Reshaping a minibinder against a C40 family peptidase

The surface this binder covers is a patch of loops and a short helical stretch, where exposed tyrosines and a valine lie among small polar and positively charged side chains. It belongs to a C40 family peptidase from Membranihabitans, and the sequence may represent just one domain.

Target: MTTLLRYIFLFALATTLFHCSPKVKSVGHSKENSNVRQEVVATAYDQVGAPYRYGGASNKGFDCSGLVYYSFVKHNFTLPRTAHDMMNYGKKVDRQKVMPGDLAFFKNVGRKIDHVAIVYKTDKTGVWLLHSTTSKGVVLQSLDESKYWSKRLVQFNRIISDQAL

Starting binder, 78 residues: SDELRAEIREHMRIAVRIARELMEAFRAGGPSPELRRELRQHIVSLRYLIEEAEEEGEDPNAYEEARRTLAEIRQLLA

Co-folded model of the target and the binder:
Amino acid sequence: MTTLLRYIFLFALATTLFHCSPKVKSVGHSKENSNVRQEVVATAYDQVGAPYRYGGASNKGFDCSGLVYYSFVKHNFTLPRTAHDMMNYGKKVDRQKVMPGDLAFFKNVGRKIDHVAIVYKTDKTGVWLLHSTTSKGVVLQSLDESKYWSKRLVQFNRIISDQAL
Amino acid sequence: SDELRAEIREHMRIAVRIARELMEAFRAGGPSPELRRELRQHIVSLRYLIEEAEEEGEDPNAYEEARRTLAEIRQLLA
């Protein structure tokens, strides 16, 4: 009884926070450019576990560029819909300068760029990817521990600059 | 690698599902240009991934059934 009442109370608080909590974060979205980068990454991270879906760009399922498109458009960035076209946006970034919110581009199969991931973080183990893959849907995955993706990596681009130009 | 085999398996599963959908669409008389485009992408992916698996030393016979199925599916797109 008492434990159930606490759980119902916490659930009611959680549902209230669920209904309204993103609003405070959205409205109070920091004017600092670094916060926008983190918000894009958080938007993509919230989709972990969503299935792969060809042409998908919603929480019902994503293809690789659909996840990137969804996450960036939600924060008022304009990007094309395909991985191939996205590579023409932003600036190329050396791997050692990569930061969260940068994009990683791959030649998954064939000779053209056909896969894109969001950089989630970098740490002493390397670069971590947030992407939708055919076999796993939306996952967080170590680039450096994946022979498959490391072999396919082409370049990184920065879309979200710290500078207002 | 296990990751490569997982990608092949899932691409094959999807390709077979779409091929069945296309055969049903042919009976209903409707064109399905988006399904055909999606199927072509999976076929191309499978060709490259299977070749890579063989270059990594996997038994060529491991993908014999997959290659036969892909050949049948390619005829559907012709």
């Amino acid at each position: 009884m008492t434990t159930l009442l606490r759980y119902i109370f916490l659930f009611a608080l959680a549902t209230t926070l669920f209904h309204c909590s993103p609003k405070v974060k959205s409205v109070g979205h920091s004017k600092e450019n670094s916060n926008v980068r983190q918000e894009v990454v958080a938007t993509a991270y919230d989709q972990v576990g969503a299935p792969y879906r060809y042409g998908g760009a919603s929480n019902k399922g994503f293809d690789c560029s659909g996840l990137v498109y969804y996450s960036f458009v939600k924060h008022n960035f304009t990007l094309p819909r395909t991985a191939h076209d996205m590579m023409n946006y932003g600036k190329k970034v050396d791997r050692q300068k990569v930061m969260p919110g940068d994009l990683a581009f791959f030649k998954n199969v064939g000779r053209k760029i056909d896969h894109v991931a969001i950089v989630y973080k970098t740490d002493k183990t390397g670069v971590w990817l947030l992407h939708s893959t055919t076999s796993k849907g939306v996952v967080l995955q170590s680039l450096d521990e994946s022979k498959y993706w490391s072999k396919r990596l082409v370049q990184f681009n920065r879309i979200i600059s710290d500078q207002a130009l | 690698s296990d990751e490569l085999r997982a990608e092949i398996r899932e691409h094959m599963r999807i390709a077979v599902r779409i091929a069945r959908e296309l055969m049903e669409a042919f009976r209903a008389g409707g064109p399905s240009p988006e399904l055909r485009r999606e199927l072509r992408q999976h076929i191309v992916s499978l060709r490259y991934l299977i070749e890579e698996a063989e270059e990594e030393g996997e038994d060529p016979n491991a993908y014999e059934e997959a290659r036969r199925t892909l050949a049948e599916i390619r005829q559907l797109l012709a």

The binder's first helix lies against the target's Thr134, Ser135 and Tyr148, while its second runs past the target's Tyr54, Val109, Lys151 and Arg152. Every structure and effect described here is computed, not measured. Each design is made from the best one so far, called the template.

Scoring L4R, E34S and Y48F together suggests much poorer binding. In the template, binder Leu4 rests on target Tyr148, binder Tyr48 lies against target Val109 and Gly110, and binder Glu34 has no steady partner. The variant cannot be placed reliably. Putting a charge at a hydrophobic contact or removing the tyrosine hydroxyl could hurt, but the effects cannot be separated.

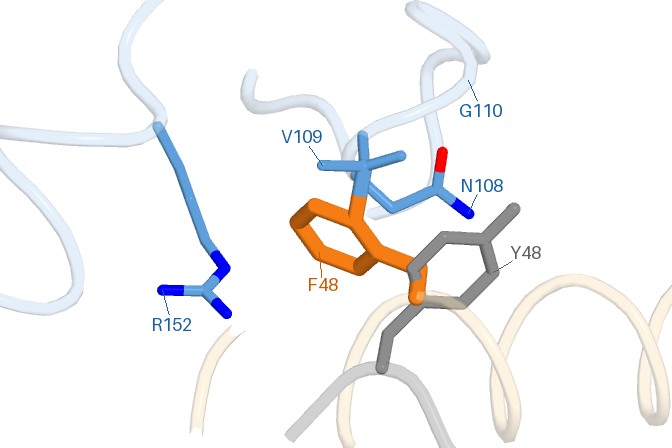
Y48F near target Val109, Gly110 and Arg152, with the old side chain gray, the new one orange and target residues blue. Each close-up shows one of several predicted models, with close polar atoms joined by dashes; the text counts only contacts that most of the models share.

In simulations of the complex, the E52V variant is predicted to bind far less favorably than the template. Glu52, on the binder's second helix, forms salt bridges with target Lys151 and Arg152. Valine has no charge to offer them, which probably explains why no dependable binding arrangement emerges.

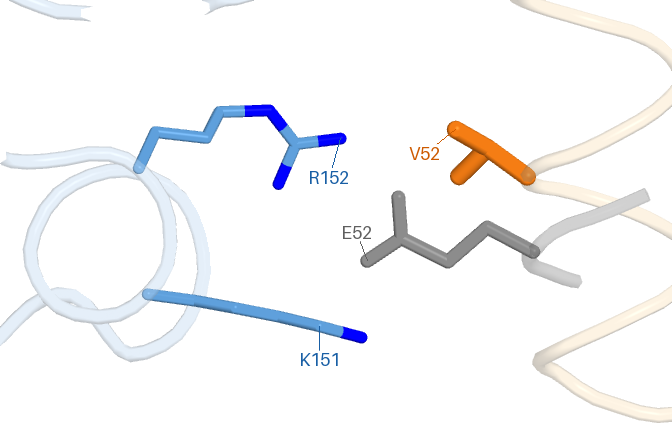
E52V laid onto the earlier design's pose, beside target Lys151 and Arg152.

Relative to the template, E10A probably binds far better. Alanine touches target Thr134 and Ser135 from the first helix, just as glutamate does. A methyl group may fit this loop more comfortably, without the cost of stripping water from a charge. E10A joins the template.

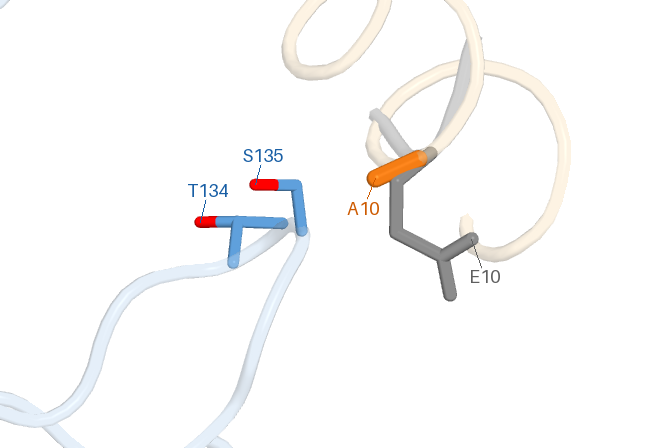
E10A beside target Thr134 and Ser135.

The complex with A10T, S45M and L49M is predicted to hold much less tightly than the template's. Binder Ala10 meets target Thr134 and Ser135, while binder Ser45 and Leu49 share target Val109, with Leu49 also reaching target Tyr148. Larger or longer side chains may crowd these contacts, though the variant's placement is uncertain and no single change can be blamed.

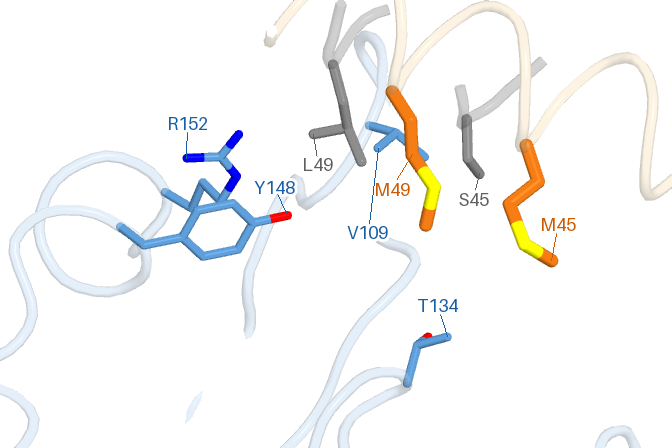
L49M and S45M overlaid on the earlier pose, with target Val109, Thr134, Tyr148 and Arg152.

Assessed for binding, the design with A6Q, H11T and E52L is expected to be far weaker than the template, and its position is unresolved. Binder Ala6 only grazes target Ser135, whereas binder His11 sits against target Thr134. Leucine at 52 gives up the salt bridges, as valine does, which could be enough, although losing histidine may contribute.

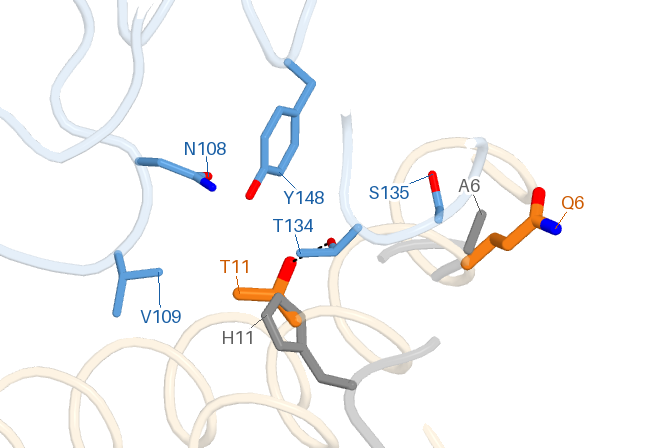
H11T and A6Q near target Val109, Thr134, Ser135 and Tyr148.

Scoring E7H, E34I and L49W suggests much poorer binding, with no trustworthy placement. The binder's Glu7 hydrogen-bonds to target Ser135 and leans on Tyr148, and its Glu34 now brushes target Tyr54. Histidine may break that hydrogen bond, and tryptophan may overfill the space Leu49 occupies, but neither is tested alone.

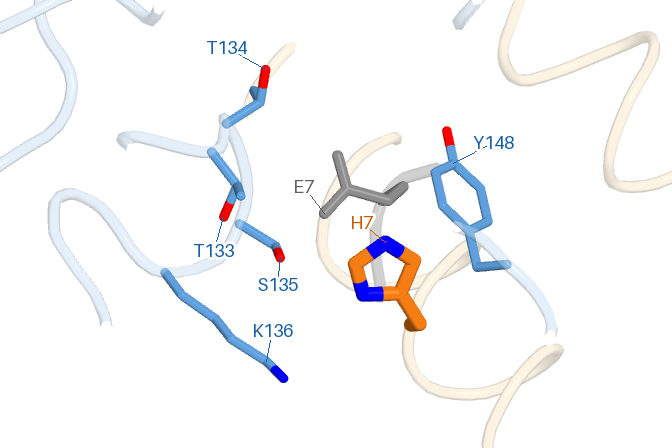
E7H overlaid on the earlier pose, near target Thr134, Ser135, Lys136 and Tyr148.

In simulations, the L49I variant is expected to bind far less favorably than the template and finds no convincing position. Binder Leu49 spans target Val109 and Tyr148. Isoleucine is equally large and similarly oily but branches closer to the backbone, so shape appears to matter here.

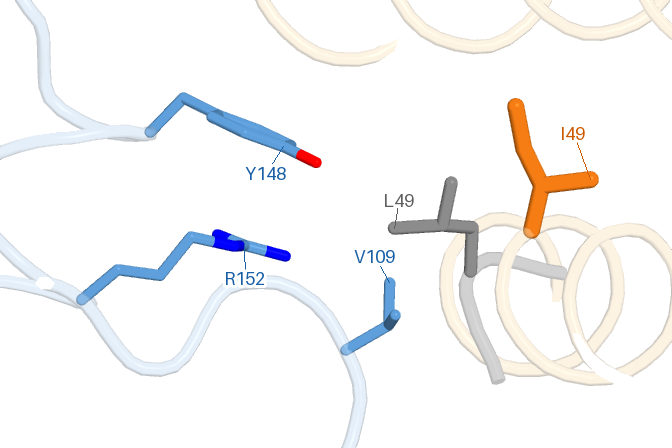
L49I overlaid on the earlier pose, with target Val109, Tyr148 and Arg152.

Relative to the template, H11R probably binds far worse. The binder's histidine ring lies against target Thr134, while the arginine's contacts cannot be established. A long, charged chain may be a poor substitute for a compact ring against this loop.

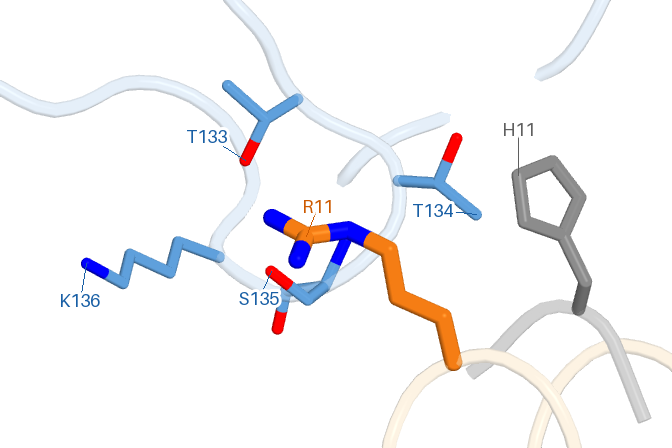
H11R overlaid on the earlier pose, beside target Thr133 through Lys136.

The modelled complex with E38L is much less tight than the template's, and its geometry is uncertain. Glu38, on the binder's second helix, rests against target Tyr54. Leucine ordinarily suits an aromatic neighbor, so that contact alone does not explain the loss.

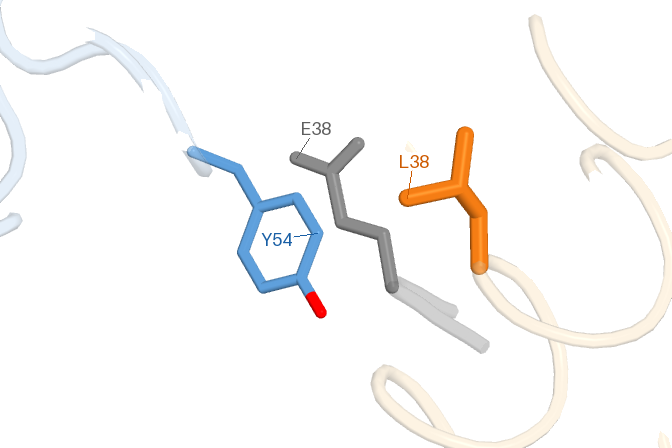
E38L overlaid on the earlier pose, beside target Tyr54.

When E38R is assessed, its predicted binding is also far weaker, again without a reliable placement. With both a hydrophobic and a positive replacement faring badly beside target Tyr54, glutamate's particular shape or negative charge seems to matter.

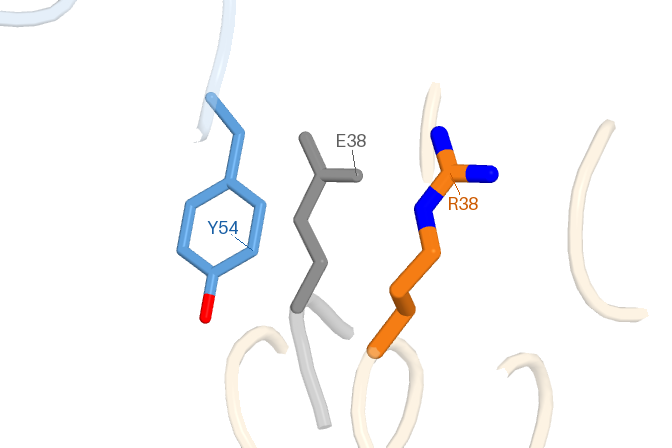
E38R overlaid on the earlier pose, beside target Tyr54.

Scoring S1D suggests better binding. Serine at the binder's tip has no steady contact, whereas aspartate lightly touches target Lys147 and Tyr148. Nearby, binder Glu3 gains a salt bridge with target Lys136. The added negative charge may suit these lysines or steady the start of the helix. S1D is carried forward.

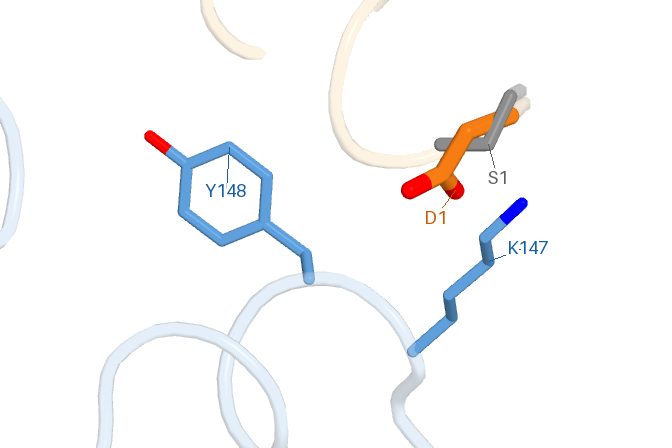
S1D near target Lys147 and Tyr148.

In simulations, the variant with M12R, G30R and Q41H is predicted to bind more favorably than the template. Binder positions 12 and 30 have no steady target contact before or after. Histidine at 41 keeps glutamine's contact with target Tyr54, and binder His42 gains one with target Tyr52. Contact between rings may help, but the credit belongs to the set, and all three enter the template.

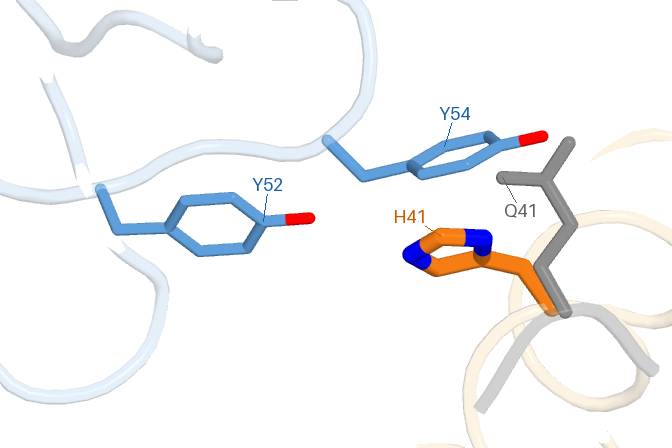
Q41H with target Tyr52 and Tyr54.

Relative to the template, the design with A6Q, E51R and E54I probably binds about the same. Glutamine at 6 skims target Lys136 as well as Ser135, while binder positions 51 and 54 remain without steady partners. Little changes at the interface, and the template stays.

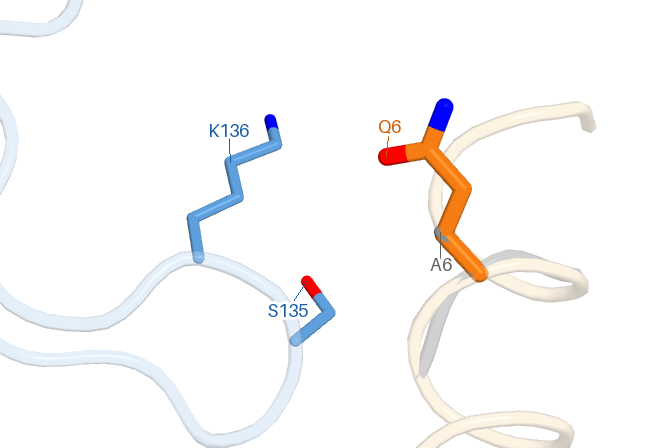
A6Q near target Ser135 and Lys136.

The complex with R37E is predicted to be about as tight as the template's. Either side chain only brushes target Tyr54 from the second helix, which may be why reversing the charge matters so little. The change is not kept.

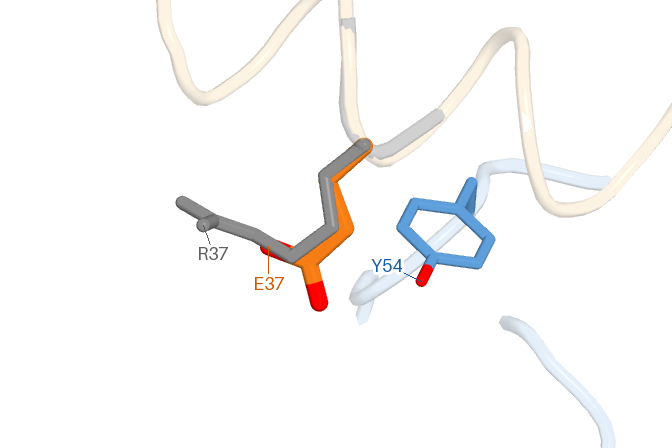
R37E near target Tyr54.

Assessed against the target, E34D is expected to bind about as strongly as the template. Neither acid makes a lasting contact from this second-helix position, so shortening it plausibly costs nothing. The binder keeps Glu34.

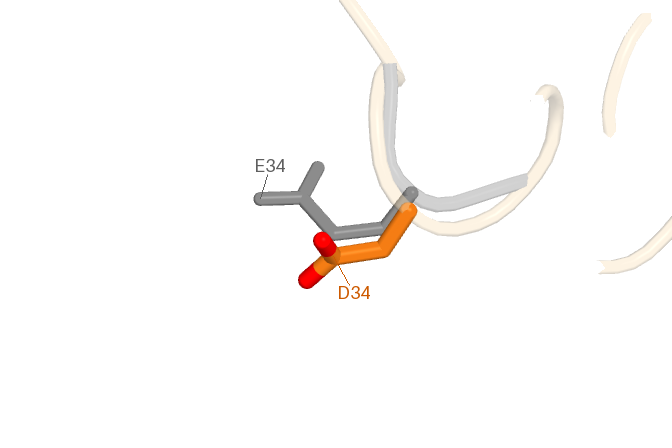
E34D, with no target residue close enough to be drawn.

Scoring S45A suggests essentially unchanged binding. Alanine sits against target Val109 as serine does, implying that the hydroxyl is dispensable and either small residue fits. Ser45 stays in the template.

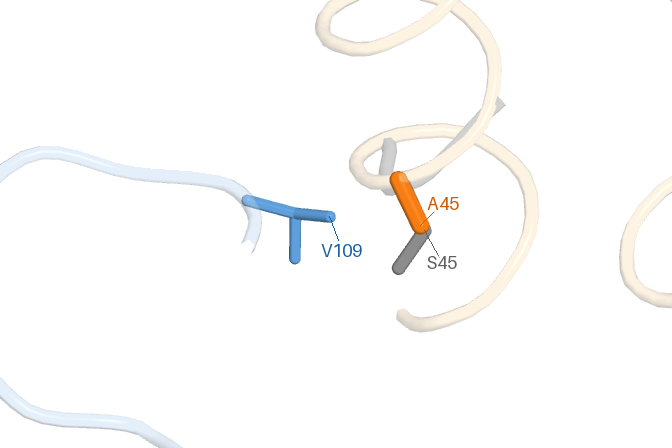
S45A beside target Val109.

In simulations, the variant with A6Q, A19G and E24A is expected to bind about as favorably as the template. Glutamine again adds a faint touch on target Lys136, and positions 19 and 24, farther along the first helix, have no steady target contacts either way. The binder shifts on the target without an evident benefit, and the changes are dropped.

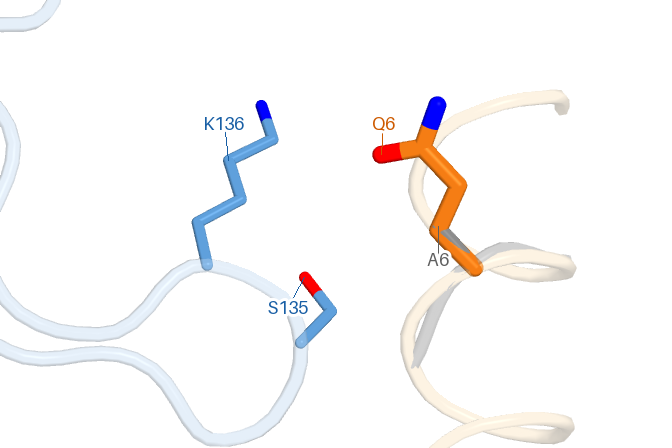
A6Q beside target Ser135 and Lys136.

Relative to the template, A6Q alone probably binds about the same. Alanine grazes target Ser135, and glutamine grazes both Ser135 and Lys136, apparently too lightly to matter. The binder keeps Ala6.

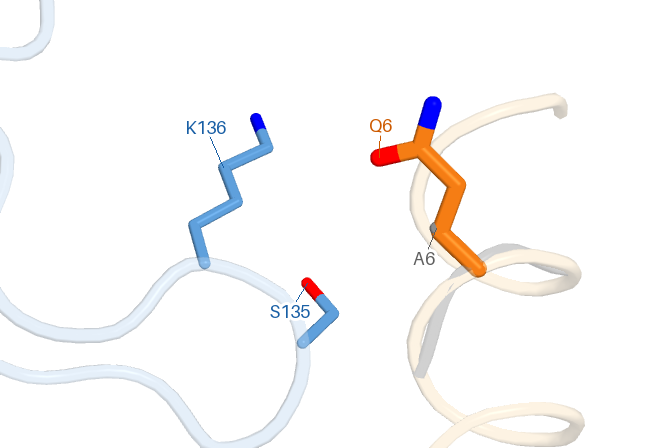
The single change A6Q, with target Ser135 and Lys136.

The best design overall carries S1D, E10A, M12R, G30R and Q41H. It is predicted to bind far better than the start, with a confidently modelled interface.

Final binder: DDELRAEIRAHRRIAVRIARELMEAFRAGRPSPELRRELRHHIVSLRYLIEEAEEEGEDPNAYEEARRTLAEIRQLLA

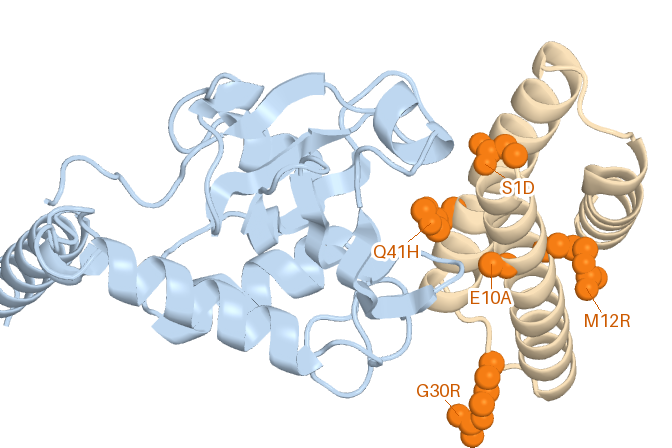
The final complex, with the target pale blue, the binder pale orange and side chains that differ from the start as orange spheres.

On the binder's first helix, the predictions favor an acidic tip followed by compact side chains at 10 and 11. Asp1 lies near target Lys147. Glu3 pairs with target Lys136 and hydrogen-bonds to Gln141, Ser146 and Trp149, while binder Leu4 and Glu7 cover target Tyr148, though none of these three is tested alone. Against target Thr134 and Ser135, alanine is preferred to glutamate at 10, and His11 hydrogen-bonds to the threonine in the final model.

On the second helix, they favor Glu38 beside target Tyr54, serine or alanine at 45 against target Val109, leucine at 49 between target Val109 and Tyr148, and Glu52 facing target Lys151 and Arg152. In the final model, binder His41 also meets target Tyr54, binder Ile14 and His42 meet target Tyr52, binder Tyr48 covers target Val109 and Gly110, and binder Glu56 pairs with target Lys151.

The changes to avoid, by these predictions, are removing the charge at 52, putting leucine or arginine at 38, putting arginine at 11, and even the modest swap to isoleucine at 49. Peripheral binder positions such as 6 and 37 appear to leave more freedom.